# Side-chain substitutions in a minibinder against a Bacteroidota phasin domain-containing protein

Target sequence: MGFTACNSKIDEKTLSEINQFGTDWTALGEQASTWSQQLTETATQAKEFAAKQSEMVATTANIKDEAMKAKIAEMAQSATANSEKLESMTTEWNSFKTTWDETTTQFTEWKEKVAKGEIKPADAVKGLADFKTKMSDAQARFESWNTAYAETKTSCDQNMAAADELAKSIENPSAKK

Starting binder sequence: MSLREKIMEKIEEFKRELKKEKDREKAKKLLKKKIKEIKKMVEEDGGDDEELFDEFEDRLYLIFYAVPMRQ

Backbone model:
């Protein structure tokens, strides 16, 4: 009596864990997509603001008030630094997205082979462990990016608020010293 | 009305004109025009008060930056 696929069955716990990994991988991908949209919006806003601050430096290059000139230059330097950090994050994200998509394809194809019995049980366990390591690495990258993004976003917001307050005081100098 | 008060009226006029003007090259021409107007006002008031003119010239450049930023 011959079977075409006997004795190669993966236990149900391993199959359940492979399916759970796929669910978790997809959820992380959706989270990453949302984060990428936030990054793009903030990077665009920061770049536009940095361009405005650079124009301000040029416009005020000849004023006699050296303290004001220094304040304007410092704000522009901060705006440029924030924009550059966000562009760097965008570059890193694009590279990561490429690797993410490749890994997604690898997992999908591997999972189909497991389902067809084309992968030995020990190799399926090892393969799942390898994919879990890739997800753990991706999660660590997202945590690092989210921290850096939050800090940079806060710096951008503070810089824009300071510029608005300065503009208010220039337009309406009613406050006494 | 004092010279300073007259200059401040020109500055308020400049703010209003800037808020209406979206073309930055035309806005630069407006800035240059206002600088010349204030310089003439200082000269015609019998003074060559460089500090007063410098104060208001600085203020015109700062307003030229600040008004578009708040729109």
């Amino acid at each position: 009596m011959g079977f075409t696929a006997c004795n190669s069955k993966i236990d149900e716990k391993t199959l359940s864990e492979i399916n759970q990994f796929g669910t978790d991988w997809t959820a992380l991908g959706e989270q990453a997509s949302t984060w990428s949209q936030q990054l793009t919006e903030t990077a665009t806003q920061a770049k536009e603001f940095a361009a405005k601050q650079s124009e301000m430096v040029a416009t005020t290059a000849n004023i006699k008030d050296e303290a004001m000139k220094a304040k304007i230059a410092e704000m522009a330097q901060s705006a440029t630094a924030n924009s550059e950090k966000l562009e760097s994050m965008t570059t890193e994200w694009n590279s990561f997205k490429t690797t993410w998509d490749e890994t997604t394809t690898q997992f999908t194809e591997w999972k189909e082979k497991v389902a067809k019995g084309e992968i030995k049980p020990a190799d399926a366990v090892k393969g799942l462990a390898d994919f879990k390591t890739k997800m753990s690495d991706a999660q660590a990258r997202f945590e690092s990016w989210n921290t850096a993004y939050a800090e940079t976003k806060t710096s951008c917001d503070q810089n824009m608020a300071a510029a608005d307050e300065l503009a208010k005081s220039i337009e309406n100098p009613s406050a006494k010293k | 009305m004092s010279l300073r008060e007259k200059i401040m009226e020109k500055i308020e006029e400049f703010k209003r004109e800037l808020k209406k003007e979206k073309d930055r090259e035309k806005a630069k021409k407006l800035l240059k025009k206002k600088i010349k107007e204030i310089k003439k006002m200082v000269e015609e008031d019998g003074g060559d008060d460089e500090e007063l003119f410098d104060e208001f010239e600085d203020r015109l450049y700062l307003i030229f930056y600040a008004v578009p930023m708040r729109q």

The target was a phasin domain-containing protein from Bacteroidota. The site comprised the helical segment around target Met56, a loop containing Ile63 and Lys64, and the helical stretch from Ala163 to Glu171. The 71-residue binder lay against it mainly through helix 3, while helices 1 and 2 reached target Glu171 and Glu55, respectively.

All structures and changes in binding were predicted computationally, and none was measured in the laboratory. Each mutant was built on, and compared with, the template, meaning the best design up to that point. Substitutions always refer to the binder.

## Around target Ile170 and Glu171

K19H replaced a helix 1 lysine that formed a salt bridge with target Glu171. The predicted affinity exceeded that of the starting design, and this mutant became the template. His19 hydrogen-bonded to the same glutamate. In helix 3, binder Tyr61 reached target Asn62 and binder Tyr65 reached target Thr60 and Ile72, although binder Met69 and Arg70 lost target Ala163 and Asp164. The gain may have reflected this resettling more than the new hydrogen bond.

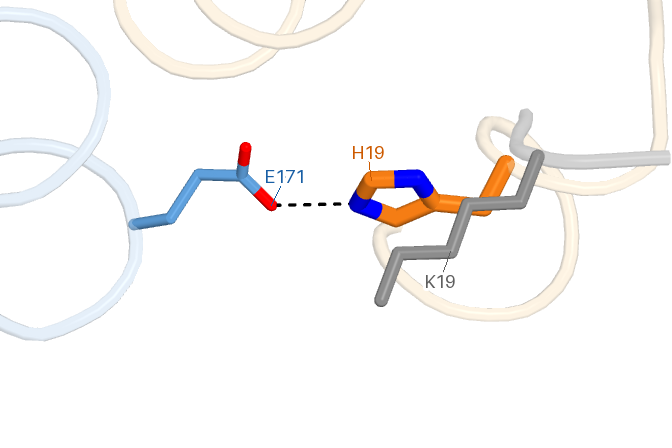
K19H beside target Glu171, with the old side chain in gray, the new one in orange and target residues in blue. These views use one predicted model apiece and draw its polar contacts as dashes; some don't hold up in repeat predictions, and the text doesn't count them.

D54E+R59W altered two helix 3 residues. Asp54 had formed a salt bridge with target Lys64, while Arg59 had hydrogen-bonded to the backbone of target Ile170 and rested on Pro173. The mutant was modelled as a looser binder than the template. Trp59 kept the arginine's contacts, but Glu54 merely lay against target Lys64, and binder Glu57 also lost its salt bridge there. Weaker charge pairing was a plausible cause, though neither substitution was tested alone.

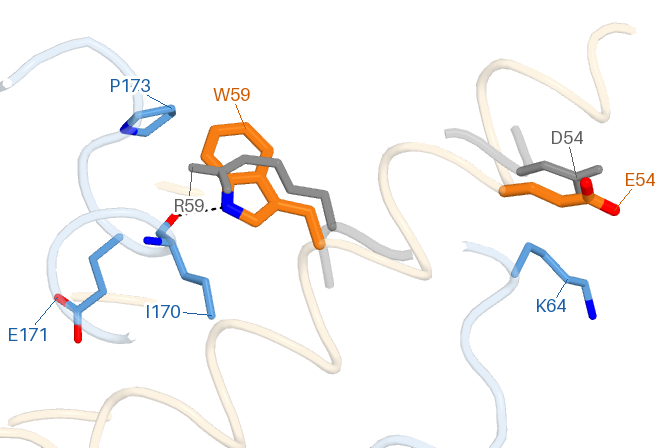
D54E+R59W with target Lys64, Ile170, Glu171 and Pro173.

K15Q+Y65F changed Lys15 in helix 1, which hydrogen-bonded to the backbone of target Glu171, and Tyr65 in helix 3, which lay against target Met56, Thr60, Ile72 and Ile170. Our calculations indicated that the pair disfavored complex formation. Gln15 added a hydrogen bond to Glu171 and Phe65 kept the tyrosine's partners, while binder Met69 left target Met56. These contacts did not clearly explain the decline.

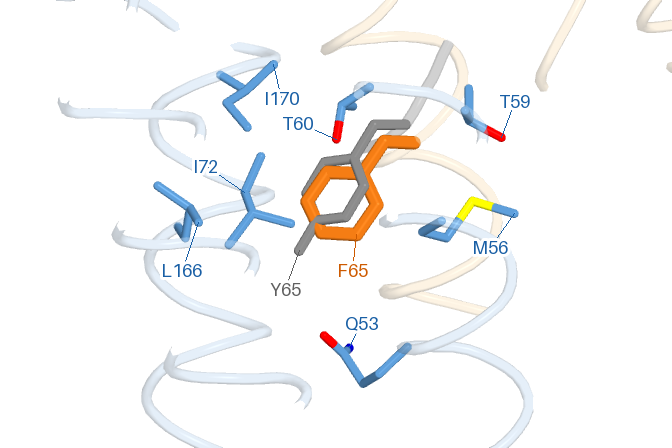
Y65F with target Gln53, Met56, Thr59, Thr60, Ile72, Leu166 and Ile170.

R59M+A66L removed the arginine that bonded to the target Ile170 backbone and enlarged a helix 3 alanine seated on target Ala167 and Ile170. The predicted affinity trailed that of the template by a wide margin. Met59 made no steady contact, Leu66 touched only Ile170, and the binder shifted, losing the bond from His19 to target Glu171. Leucine may have been too bulky for so close an approach, but its effect was not isolated.

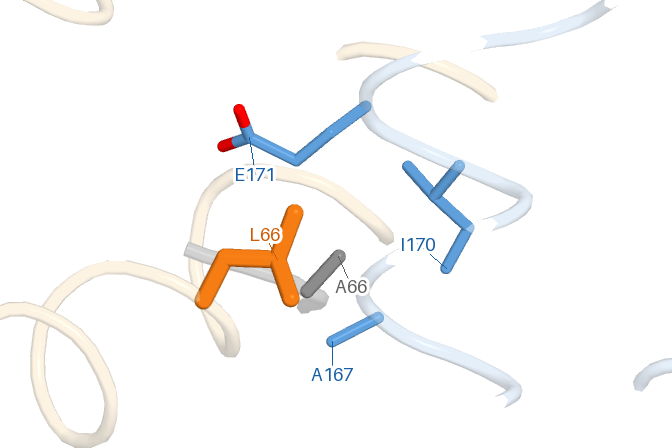
A66L with target Ala167, Ile170 and Glu171.

R59M alone again replaced the partner of target Ile170 and Pro173. Binding was predicted to be far looser than for the template. Met59 held neither residue, and binder Tyr61 lost target Asn62. This substitution was thus sufficient for a large loss, probably because methionine, unlike arginine or tryptophan, cannot donate a side-chain hydrogen bond to a backbone carbonyl.

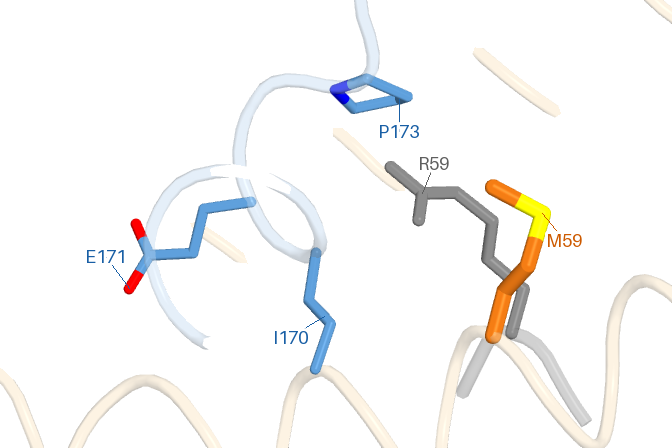
R59M with target Ile170, Glu171 and Pro173.

## Helix 3 and the nonpolar face

Y65W+P68V changed the tyrosine lying between target Met56, Thr60, Ile72 and Ile170, and a helix 3 proline that touched target Met56 and made a backbone hydrogen bond with Lys52. Our calculations indicated that the pair favored complex formation, and it was carried forward as the template.

Trp65 kept the tyrosine's partners and added target Met75, Ala163, Leu166 and Ala167. Val68 retained the proline's contacts and also lay against Lys52. Binder Arg24 and Lys28 gained salt bridges with target Glu55, while binder Asp54 lost its bridge to Lys64. Fuller nonpolar burial and a residue better suited to a helix than proline could both have helped.

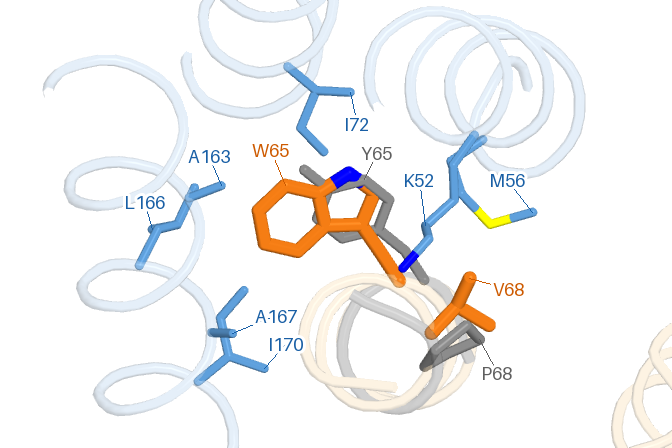
Y65W+P68V with target Lys52, Met56, Ile72, Ala163, Leu166, Ala167 and Ile170.

W65F+Q71R shrank that broadly packed tryptophan and replaced the terminal loop glutamine, which made a backbone hydrogen bond with target Lys52. The computed affinity fell far below the template's. Phe65 kept only target Met56, Leu166 and Ile170. Arg71 scarcely reached Lys52, binder Val68 let go of it too, and binder Met69 left Met56. The end of helix 3 appeared to have loosened.

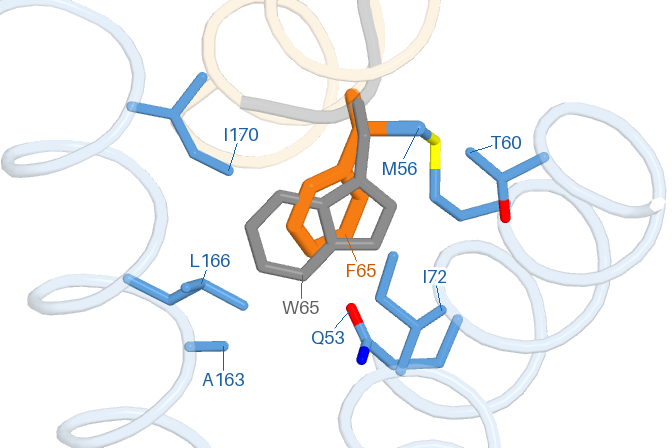
W65F, from the W65F+Q71R mutant, with target Gln53, Met56, Thr60, Ile72, Ala163, Leu166 and Ile170.

W65F was next made alone, at the center of the nonpolar patch spanning target Met56 to Ile170. Predicted binding was on par with the template, which was retained. Phe65 touched target Met56, Ile72, Leu166 and Ile170, and the hold on Lys52 survived. The smaller ring apparently sufficed, so it could not by itself account for the preceding loss, and tryptophan's extra reach was unlikely to be the whole reason for the earlier gain.

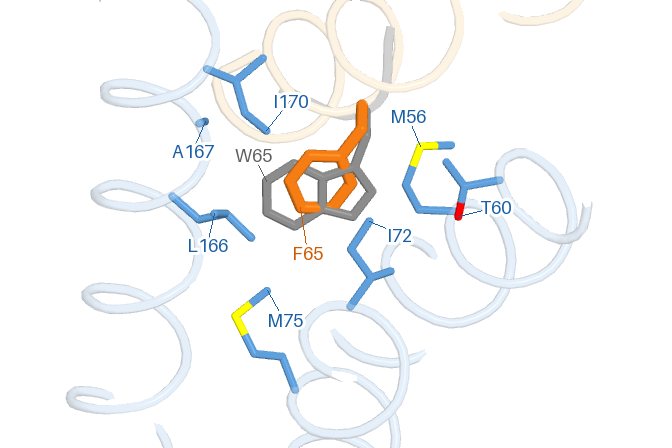
W65F with target Met56, Thr60, Ile72, Met75, Leu166, Ala167 and Ile170.

Y61V replaced a helix 3 tyrosine resting on Asn62 and Ile63 in the target loop. Our calculations indicated a neutral effect on complex formation, and the template stood. Val61 touched target Thr59, Thr60 and Ile63, and binder Leu62 regained contact with target Ile63. One modest patch seemed to have been traded for another.

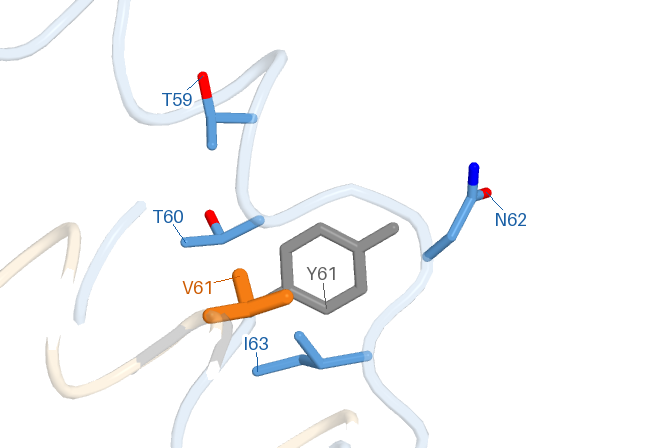
Y61V with target Thr59, Thr60, Asn62 and Ile63.

I63L altered a helix 3 isoleucine that only grazed target Ile170. The predicted affinity roughly equaled the template's, so the substitution was not kept. Leu63 packed against target Ile170 and Glu171, but added contact at this edge apparently counted for little.

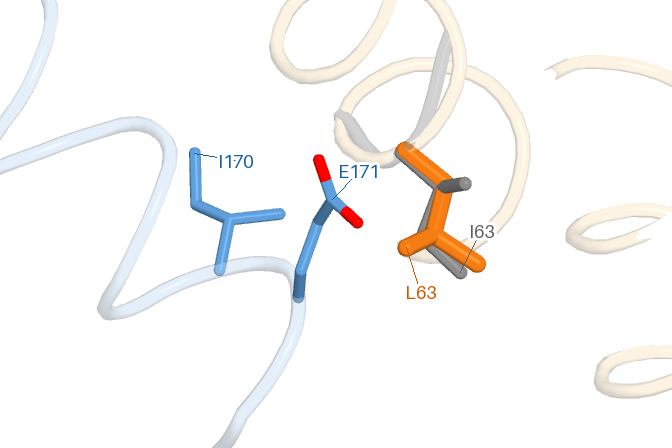
I63L with target Ile170 and Glu171.

## The flanks at target Lys52, Glu55 and Glu171

E44D+Q71R changed a helix 2 glutamate with no steady target contact and the glutamine whose backbone bonded to target Lys52. The mutant was expected to bind about as tightly as the template, which remained in place. Asp44 stayed out of contact and Arg71 kept the backbone bond, although binder Met69 lost target Phe49 and binder Arg70 lost its bridge to Glu171. Arginine was therefore tolerated here, suggesting that the loss with W65F+Q71R arose from the combination.

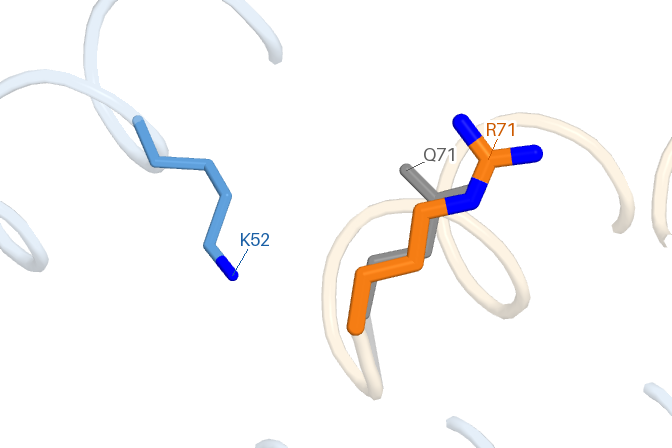
Q71R with target Lys52.

R24H replaced a helix 2 arginine that lay against target Glu55 and formed a salt bridge with it. Our calculations indicated that this disfavored complex formation. His24 still touched the glutamate and hydrogen-bonded to it, but a shorter, mostly neutral side chain was probably a poor substitute for the charge pair. New packing by binder Leu62 and Val67 did not compensate.

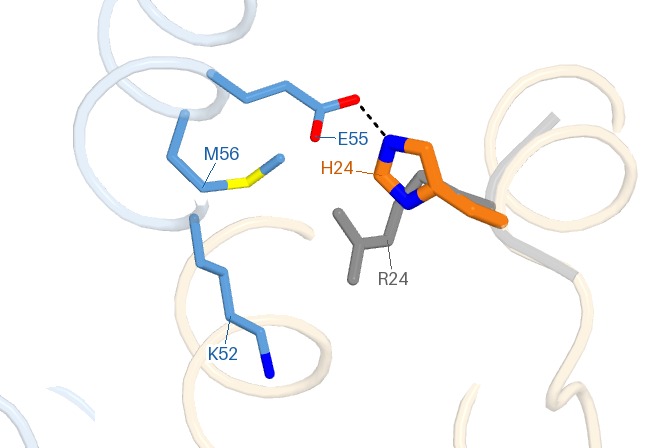
R24H with target Lys52, Glu55 and Met56.

K15Q+H19E changed both helix 1 residues that hydrogen-bonded to target Glu171. The modelled affinity approximately matched the template's, and the pair was not adopted. Gln15 hardly touched Glu171 and Glu19 placed a like charge beside it, while binder Ala66 gained contact with it. The absence of a penalty suggested that these helix 1 bonds contributed little in this template.

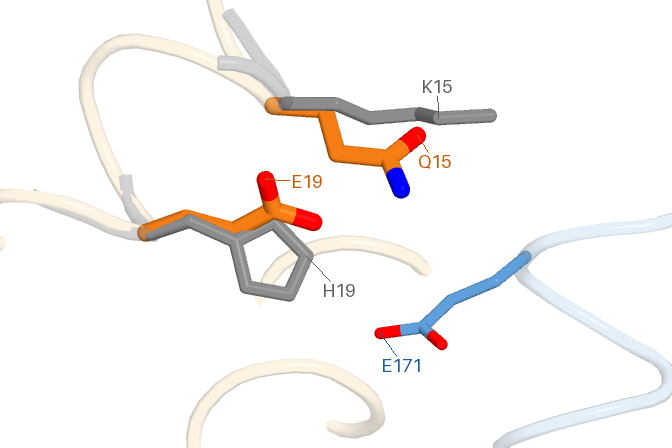
K15Q+H19E with target Glu171.

V68I enlarged the valine that lay on target Lys52 and Met56 and bonded to Lys52 through its backbone. Predicted binding was comparable to the template's, and valine was kept. Ile68 reproduced these contacts, so the extra carbon seemed to find nothing new.

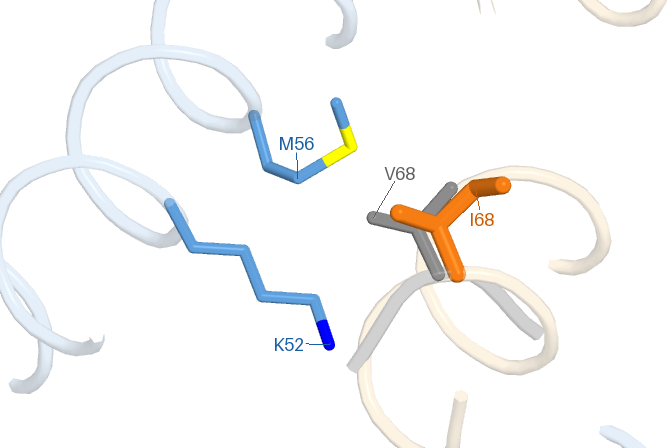
V68I with target Lys52 and Met56.

## The aromatic cluster and its borders

F64I+W65F changed adjacent helix 3 aromatics: Phe64, which covered target Met56 and Thr59, and Trp65, which filled the nonpolar patch. Our calculations indicated that the pair was neutral toward complex formation, leaving the template unchanged. Ile64 only brushed the former partners, whereas Phe65 held target Met56, Ile72, Met75, Leu166 and Ile170. A ring at position 64 appeared dispensable while position 65 covered this patch.

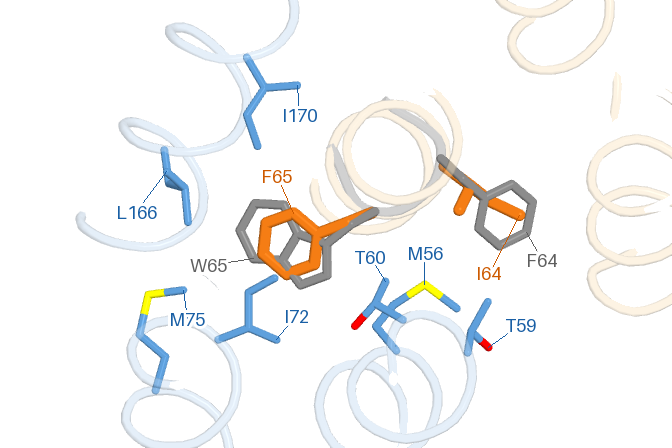
F64I+W65F with target Met56, Thr59, Thr60, Ile72, Met75, Leu166 and Ile170.

H19E+W65F replaced the histidine bonded to target Glu171 together with the central tryptophan. The predicted affinity was close to the template's, and the mutant was set aside. Glu19 brought a like charge near Glu171, and binder Lys15 lost its bond there. Phe65 kept target Met56, Ile72, Leu166 and Ile170, which again seemed to matter more than the helix 1 contacts.

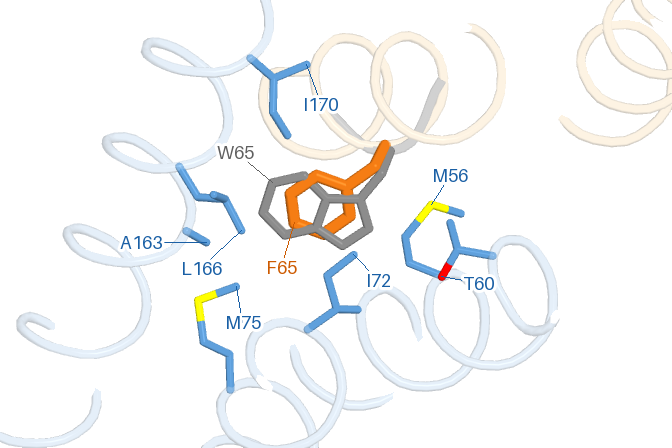
W65F, from the H19E+W65F mutant, with target Met56, Thr60, Ile72, Met75, Ala163, Leu166 and Ile170.

Y61H placed a smaller ring where tyrosine touched target Asn62 and Ile63. The mutant was modelled as binding on par with the template and did not replace it. His61 kept only target Ile63, and small contacts were gained and lost along helix 3. As with valine, the result suggested a permissive position.

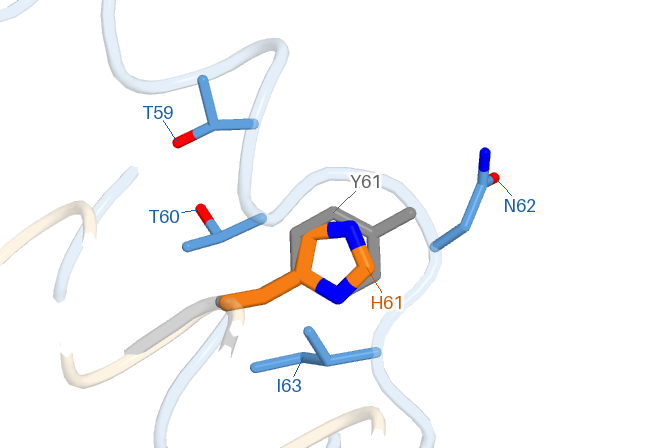
Y61H with target Thr59, Thr60, Asn62 and Ile63.

R70L replaced a helix 3 arginine that formed salt bridges with target Asp164 and Glu171 and lay against Ala167 and the like-charged Lys168. Our calculations indicated no appreciable change in complex formation, and arginine was retained. Leu70 packed against target Asp164, Ala167 and Lys168. Relief of repulsion may have offset the lost bridges.

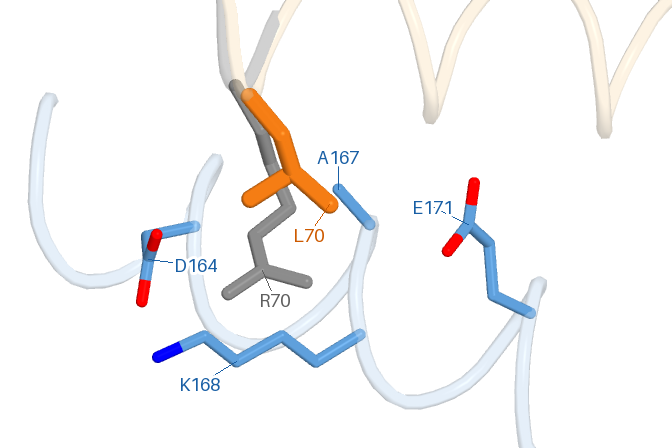
R70L with target Asp164, Ala167, Lys168 and Glu171.

## Requirements of the site

The best design was K19H+Y65W+P68V. Its modelled interface was confident, and it was predicted to bind far better than the starting design.

Final binder sequence: MSLREKIMEKIEEFKRELHKEKDREKAKKLLKKKIKEIKKMVEEDGGDDEELFDEFEDRLYLIFWAVVMRQ

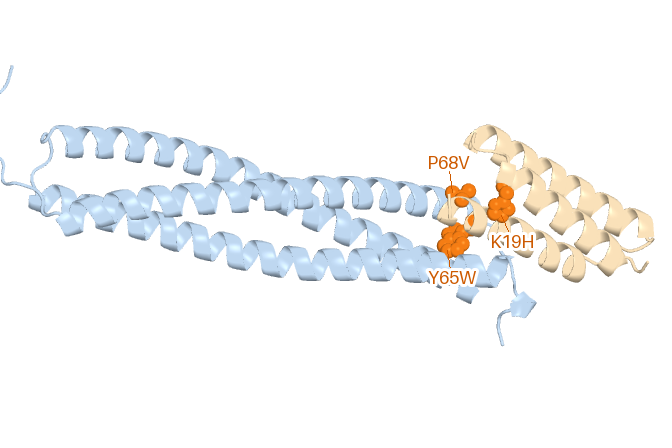
The final complex, with the target in pale blue, the binder in pale orange and the side chains of K19H, Y65W and P68V as orange spheres.

The predictions favored an aromatic residue at binder position 65, against target Met56, Ile72, Leu166 and Ile170, with tryptophan or phenylalanine serving in the final background. Valine or isoleucine suited position 68, and the best design held target Lys52 through the backbone of residues 68 and 71. Arginine was preferred to histidine at position 24, opposite target Glu55, and strongly preferred to methionine at position 59. The latter probably needed a hydrogen-bond donor for the target Ile170 backbone, although that bond was not a steady feature of the final model.

The calculations also argued, less directly, for keeping binder Ala66 small and preserving the acidic residues facing target Lys64. Binder positions 15, 19, 61, 63, 64 and 70 tolerated the substitutions tried in the final background. The changes to avoid were R59M, R24H and the combination W65F+Q71R, whose large predicted loss was not seen when its components appeared in separate mutants.